Biochemist: What surface does this nanobody cover on its target, a TonB family protein from Duganella vulcania?

The target sequence: MDTRACATPEYPPNAYRRGENGSVQLALLVGTDGRVIESKVQKSSGSNELDKAARKSLSQCKFKTTTGEAITEATWTSLTYVWTLD

The starting nanobody, numbered sequentially along the chain: QVQLVESGGGLVQAGDSLRLACAASGITFSNYEMGWFRQAPGKEREYIARISSSGGSTYYADSVKGRYTISRDNAKNTAYLQMNSLKPEDTANYYCAASYLEAEGGIFGPYQYWGQGTQVTVSS

Predicted complex (target, then binder):
């Protein structure tokens, strides 16, 4: 497995113990090299800790176009991440 | 001024079929992968189907596999979701989304544009 690939966010231990869950909508600014330059929370999960963990982990994602064409300019995109308990 | 507009939702009985459409404007539609999501009251948003920009590759969540078919007509800038054998648990707001980016490593890719949703209600 490529350790630099987009990783599943690690559940923050305190949020896990408190039973916090929910979905977070993030905006990610993707640069021309496919790396995340900036992130924002567009819609909170209801937990700041879950939101921050998702931002941190998903900001490590690398992106490419679905057609194989180059990304020609930095582009905002939206990603919804769902935090679920077992 | 990109817009994705869903249509075709409504109230139906269990066992019925519905066809949703997602009309796109303001993008070069044939460059975009399209996805369908749903969110039932009190539930998390669920990713249910995806179709590649050419239409040659599709994905379905296990909850709808075999009952739903995603398709697209690039000449009409429209994606479709055919929903058969509907169940009350399929009741949800259904959203389409468009992406020209995908995340390396297989995580559910980002979507740049989202529709406003169309309500599907399935009664017993």
């Amino acid at each position: 497995m490529d350790t630099r690939a987009c990783a599943t966010p690690e559940y923050p231990p305190n949020a896990y113990r408190r039973g916090e869950n929910g979905s977070v909508q993030l905006a990610l600014l993707v640069g021309t090299d496919g790396r995340v330059i900036e992130s924002k929370v567009q819609k909170s999960s209801g937990s700041n800790e879950l939101d921050k963990a998702a931002r941190k982990s998903l900001s490590q994602c690398k992106f490419k176009t679905t057609t194989g064409e180059a990304i020609t300019e930095a582009t905002w995109t939206s990603l919804t991440y769902v935090w679920t308990l077992d | 001024q990109v817009q994705l507009v869903e249509s075709g939702g409504g109230l139906v009985q269990a066992g019925d079929s519905l066809r949703l459409a997602c009309a796109a404007s303001g993008i070069t539609f044939s460059n975009y992968e399209m996805g369908w999501f749903r969110q039932a009251p009190g539930k998390e948003r669920e990713y249910i189907a995806r179709i590649s920009s050419s239409g040659g590759s599709t994905y379905y969540a296990d909850s709808v596999k075999g009952r739903y078919t995603i398709s697209r007509d690039n000449a009409k800038n429209t994606a479709y979701l055919q929903m058969n054998s509907l169940k009350p648990e399929d009741t949800a707001n259904y959203y389409c989304a468009a992406s020209y980016l995908e995340a390396e490593g297989g995580i559910f890719g980002p979507y740049q544009y989202w529709g406003q949703g169309t309500q599907v209600t399935v009664s017993s």

Structural biologist: Mainly the target's strands around Phe63 and Thr77 and the adjoining loops, which it reaches largely through CDR3. All the structures and binding outcomes here are predicted rather than measured.

Biochemist: Take tyrosine 100 to serine with proline 110 to threonine, both in the binder's CDR3. Better or worse than the start?

Structural biologist: Better, by prediction, so this becomes the working design. Ser100 gives up tyrosine's contacts with target Thr65 and Thr75 but keeps the backbone hydrogen bond to Thr66. Thr110 lies against target Phe63 and Thr77, as proline does, and adds Leu79. Threonine suits strand pairing and may fit better here, though either change could be responsible.

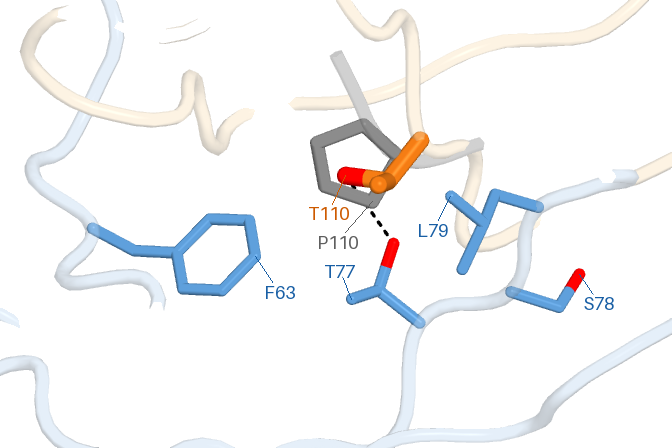
Proline 110 to threonine beside target Phe63, Thr77 and Leu79, with the old side chain gray, the new one orange and target residues blue. The close-ups each come from a single predicted structure, whose polar contacts are dashed; the text counts only contacts that most of the models share.

Biochemist: What follows from asparagine 31 to tyrosine in CDR1 with glutamate 102 to phenylalanine in CDR3?

Structural biologist: Greatly reduced binding is predicted. Tyr31 leaves target Thr66 and Thr67 for a patch around Trp76, while Phe102 cannot keep glutamate's salt bridge to target Lys64. Binder Tyr111 also loses hydrogen bonds to target Thr77 and Ser78, suggesting that the nanobody shifts.

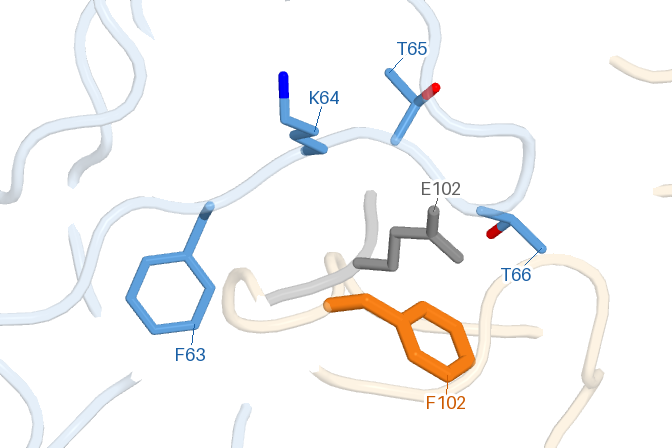
Glutamate 102 to phenylalanine near target Lys64 and Thr66.

Biochemist: Does leucine 101 to arginine with glycine 106 to aspartate, both in CDR3, enhance binding?

Structural biologist: No, predicted binding falls sharply, and no reliable complex emerges. Leu101 nestles among target Val30, Thr65, Ile71 and Thr77, a largely nonpolar spot that probably suits a charge poorly. Gly106 only grazes target Cys6, but replacing it could restrict the loop.

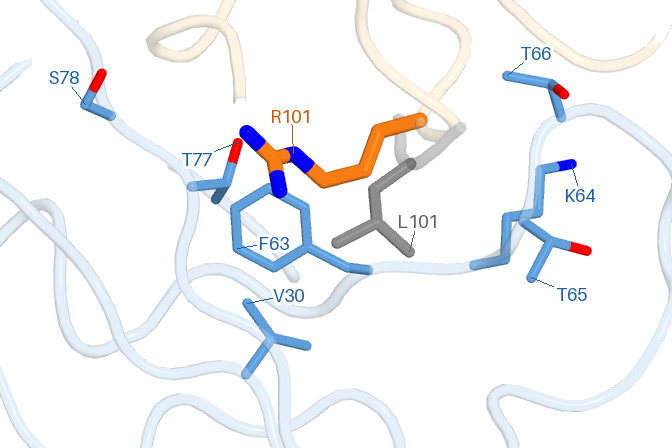
Leucine 101 to arginine, overlaid on the working design's pose, near target Val30, Thr65 and Thr77.

Biochemist: Do serine 100 to proline and phenylalanine 108 to tyrosine, in CDR3, improve the fit?

Structural biologist: No, modelled binding worsens. Pro100 retains the backbone bond to target Thr66. Phe108 touches target Cys6, Thr8, Pro9, Leu58 and Tyr81, whereas tyrosine keeps only Tyr81. Its hydroxyl may be unwelcome in that greasy hollow, although proline could contribute too.

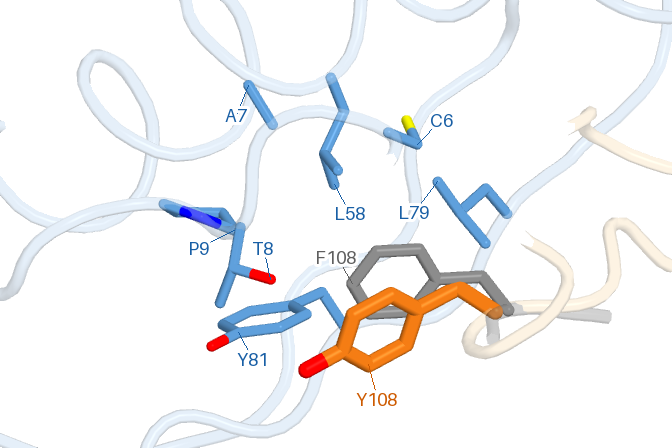
Phenylalanine 108 to tyrosine among target Cys6, Pro9, Leu58 and Tyr81.

Biochemist: Is leucine 101 to asparagine with glycine 106 to aspartate expected to raise affinity?

Structural biologist: No, a large decrease is expected, again without a dependable pose. Polar asparagine seems a poor substitute against target Val30 and Ile71, but Asp106 accompanies both this and the arginine version, so it could explain both results.

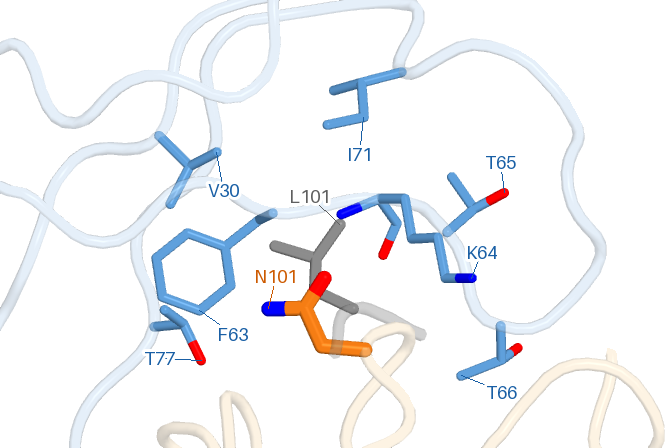
Leucine 101 to asparagine, overlaid on the working design's pose, near target Val30, Thr65 and Ile71.

Biochemist: Is affinity lost with tyrosine 32 to isoleucine in CDR1 and serine 99 to glycine in CDR3?

Structural biologist: Yes, the prediction shows a loss. Both positions only brush target Thr66, before and after, and Gly99 drops a faint contact with Thr77. Binder Tyr111 and Trp114 lose hydrogen bonds to target Ser78, so the original residues may help by supporting the loop.

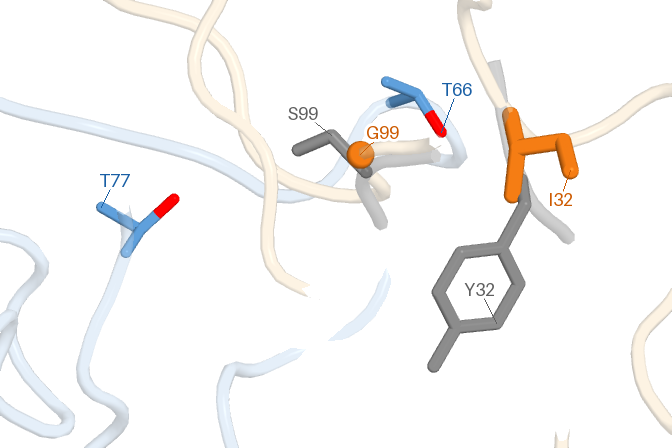
Serine 99 to glycine and tyrosine 32 to isoleucine near target Thr66 and Thr77.

Biochemist: Would serine 100 to glutamine with alanine 103 to tyrosine, in CDR3, bind better or worse?

Structural biologist: Worse than the working design, as computed. Gln100 makes the same backbone bond to target Thr66. Tyr103 extends beyond target Phe63 to Cys6 and Cys61, but binder Glu104 comes away from target Lys64. The ring may crowd its neighbours despite touching more surface.

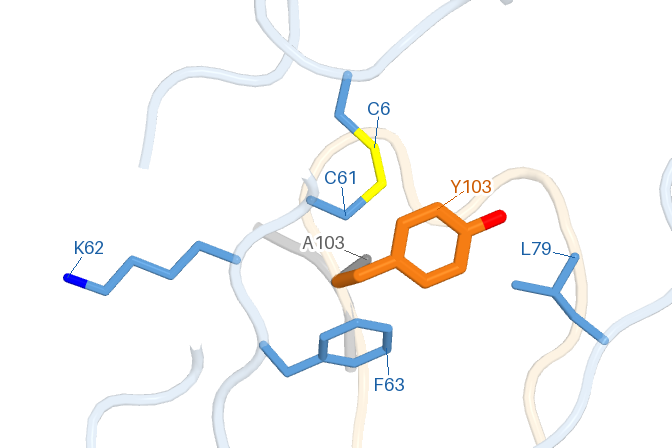
Alanine 103 to tyrosine beside target Cys6, Cys61 and Phe63.

Biochemist: Summarise the effect of tyrosine 32 to phenylalanine with phenylalanine 108 to alanine.

Structural biologist: Reduced binding, in the prediction. Phe32 has no lasting target contact, and Ala108 vacates the hollow by target Pro9 and Leu58, scarcely reaching Tyr81. Lost hydrophobic burial is the likelier cause, though it isn't tested alone.

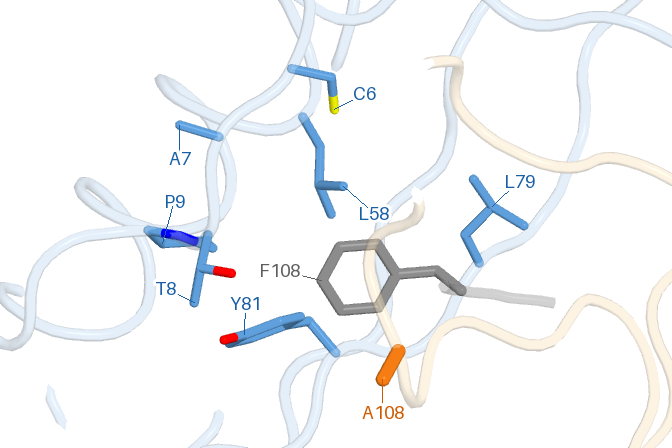
Phenylalanine 108 to alanine near target Pro9, Leu58 and Tyr81.

Biochemist: Does threonine 110 to aspartate, by itself, enhance binding?

Structural biologist: No, it severely reduces predicted binding and leaves no credible pose. Thr110 rests on target Phe63, Thr77 and Leu79, where a carboxylate would presumably shed water without finding a compensating charge.

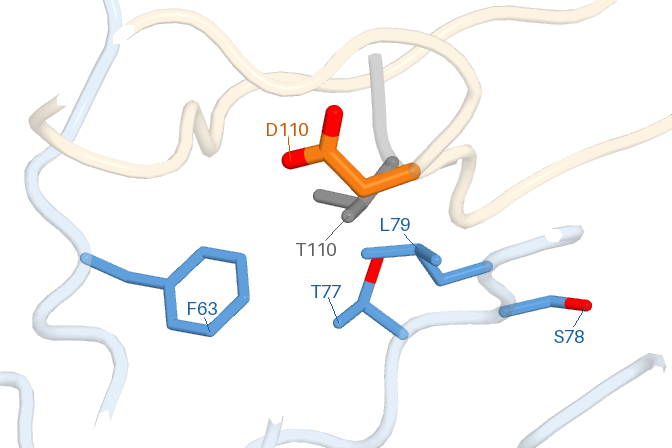
Threonine 110 to aspartate near target Phe63, Thr77 and Leu79.

Biochemist: Do glycine 106 to leucine and tyrosine 111 to arginine, in CDR3, improve complementarity?

Structural biologist: No, computed binding worsens. Leu106 reaches target Ala7 and Thr8. Arg111 keeps the backbone pairing with target Ser78, touches Leu79 and bonds to Thr80, but loses tyrosine's other hydrogen bonds to Thr77 and Ser78. The new contacts apparently don't compensate, and either change may be at fault.

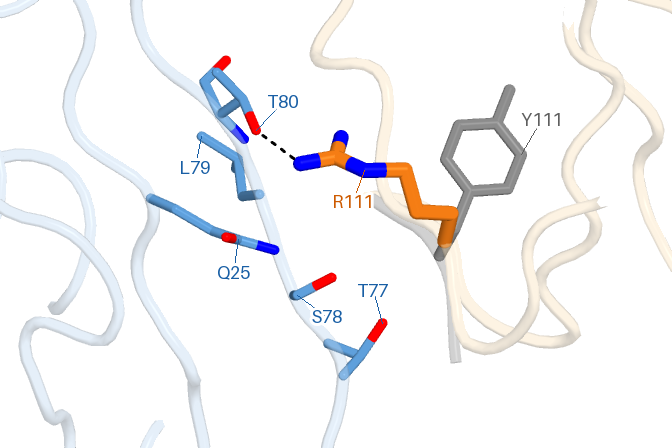
Tyrosine 111 to arginine along target Thr77, Ser78, Leu79 and Thr80.

Biochemist: Should glycine 109 to glutamate, in CDR3, increase affinity?

Structural biologist: Yes, an increase is expected, and it joins the working design. Like glycine, Glu109 hardly touches target Ser78 and Leu79, so its own contacts don't explain the gain. The effect may be indirect: binder Phe108 adds target Ala7, binder Thr110 adds Ser78, and framework Glu44 trades a hydrogen bond with target Ser23 for a salt bridge with Lys43.

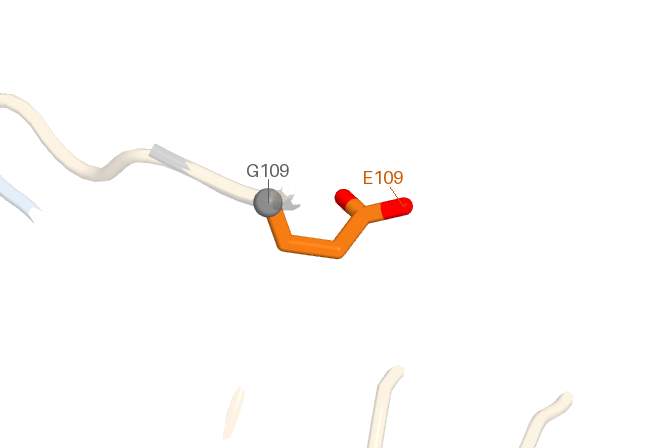
Glycine 109 to glutamate, with no target residue close enough to be drawn.

Biochemist: Does glutamate 33 to leucine in CDR1, with alanine 103 to valine, cost affinity?

Structural biologist: No, predicted affinity rises, and both changes are carried forward. Leu33 meets target Thr66 as glutamate does, but without a charge. Val103 keeps target Phe63 and adds Cys61, perhaps filling space without tyrosine's bulk. Binder Glu44 also returns from target Lys43 to Ser23. Neither change can take sole credit.

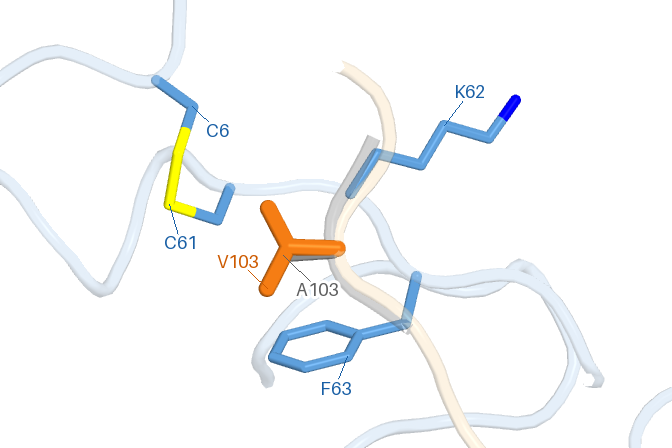
Alanine 103 to valine beside target Cys61 and Phe63.

Biochemist: Would threonine 110 to arginine bind better or worse?

Structural biologist: Far worse by prediction, with no trustworthy complex. Thr110 now fits against target Phe63, Thr77, Ser78 and Leu79 and hydrogen bonds to Thr77. Since both aspartate and arginine are disruptive, this site seems to need something compact and uncharged.

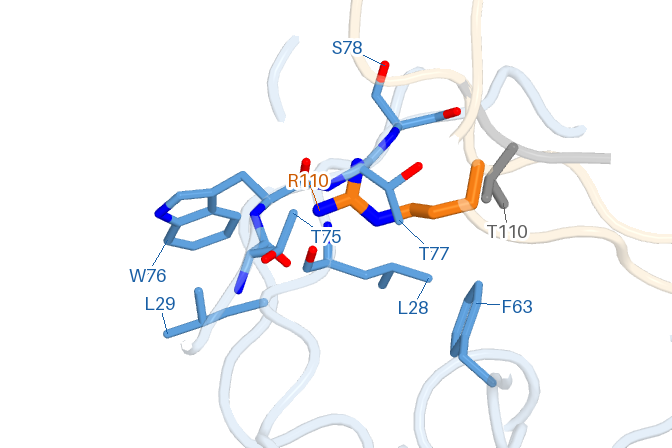
Threonine 110 to arginine, overlaid on the working design's pose, near target Phe63, Thr77 and Ser78.

Biochemist: What is the consequence of tyrosine 111 to aspartate?

Structural biologist: Much weaker binding is predicted. Asp111 still pairs with the backbone of target Ser78 and bonds to Thr77, but another bond to Ser78 disappears, and binder Thr110 loses its packing on both. Aspartate is a poor strand former, so it may loosen this whole stretch.

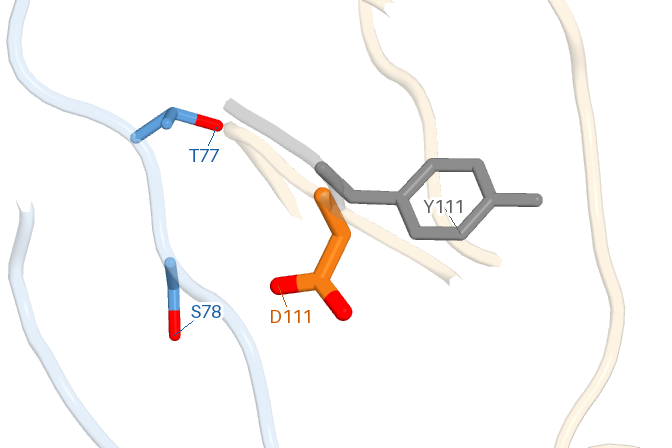
Tyrosine 111 to aspartate beside target Thr77 and Ser78.

Biochemist: Does leucine 33 to tyrosine with leucine 101 to arginine enhance binding?

Structural biologist: No, modelled binding drops steeply, and no convincing pose is found. The leucines' contacts, with target Thr66 and the Val30 and Ile71 patch respectively, can no longer be placed. This time Arg101 comes without Asp106, strengthening the case against a charge there, though Tyr33 may also interfere.

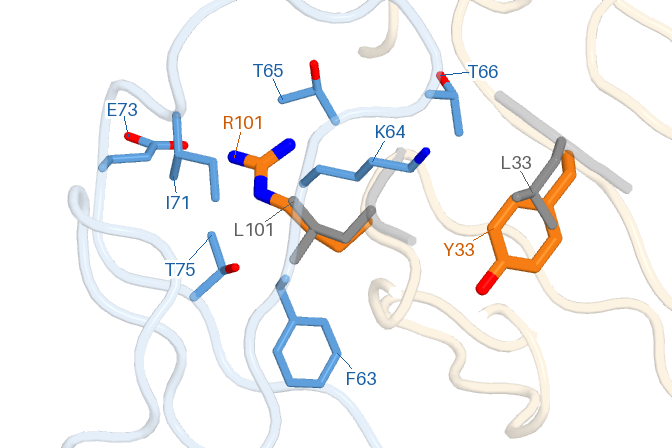
Leucine 101 to arginine and leucine 33 to tyrosine near target Thr65, Thr66 and Ile71.

Biochemist: Do leucine 101 to methionine and isoleucine 107 to phenylalanine, in CDR3, improve the fit?

Structural biologist: No, predicted binding worsens. Met101 stays with target Val30, Ile71 and Thr75, exchanging Thr65 for Thr77. Phe107 loses isoleucine's hold on target Cys6 and Ala7, and binder Phe108 leaves Cys61. Since methionine still occupies its site, the bulky ring is the likelier problem.

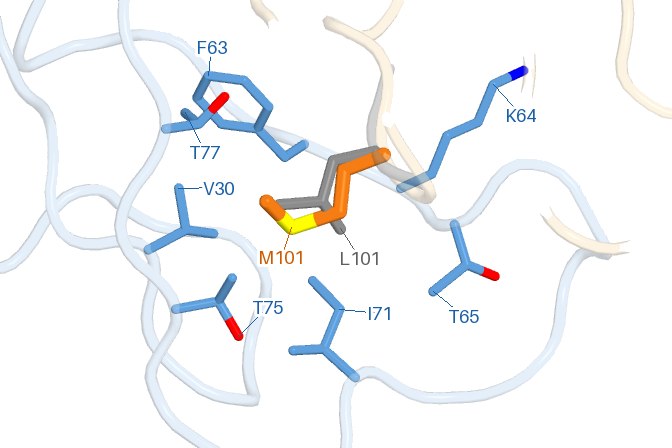
Leucine 101 to methionine among target Val30, Thr65, Ile71 and Thr75.

Biochemist: Which design is best overall?

Structural biologist: The one carrying Leu33, Ser100, Val103, Glu109 and Thr110. It is predicted to bind far better than the start, with a confidently modelled interface.

Its sequence: QVQLVESGGGLVQAGDSLRLACAASGITFSNYLMGWFRQAPGKEREYIARISSSGGSTYYADSVKGRYTISRDNAKNTAYLQMNSLKPEDTANYYCAASSLEVEGGIFETYQYWGQGTQVTVSS

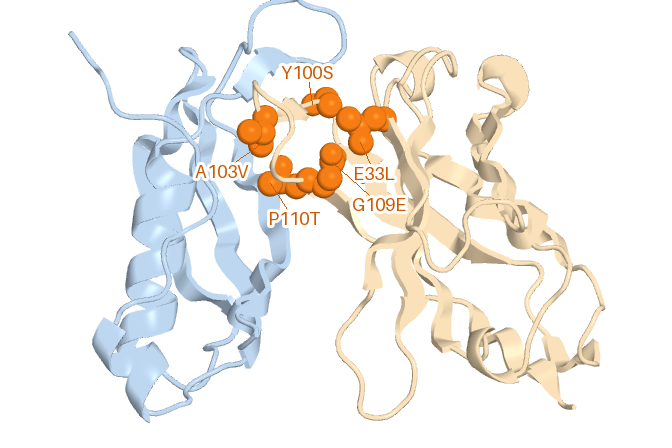
The final complex, with the target pale blue, the binder pale orange and side chains that differ from the start as orange spheres.

Biochemist: So what does this target want from a binder?

Structural biologist: The predictions favor a CDR3 that pairs backbone to backbone with the target: Ser100, Glu102 and Glu104 with target Thr66, Lys64 and Lys62, and Tyr111 with target Ser78. Between these come nonpolar side chains of the right size: Leu101 against target Val30 and Ile71, Val103 against Cys61 and Phe63, Ile107 against Cys6 and Ala7, and Phe108 by Leu58 and Tyr81.

The clearest evidence, from single changes, favors compact, uncharged threonine at binder position 110, tyrosine over aspartate at 111, and glutamate over glycine at 109. Paired changes suggest, less firmly, keeping Asn31, Tyr32, Leu33, Ser99 and Gly106 in the binder, and avoiding polar or charged residues at 101, aromatic rings at 102, 103 and 107, and either a hydroxyl or a short side chain at 108.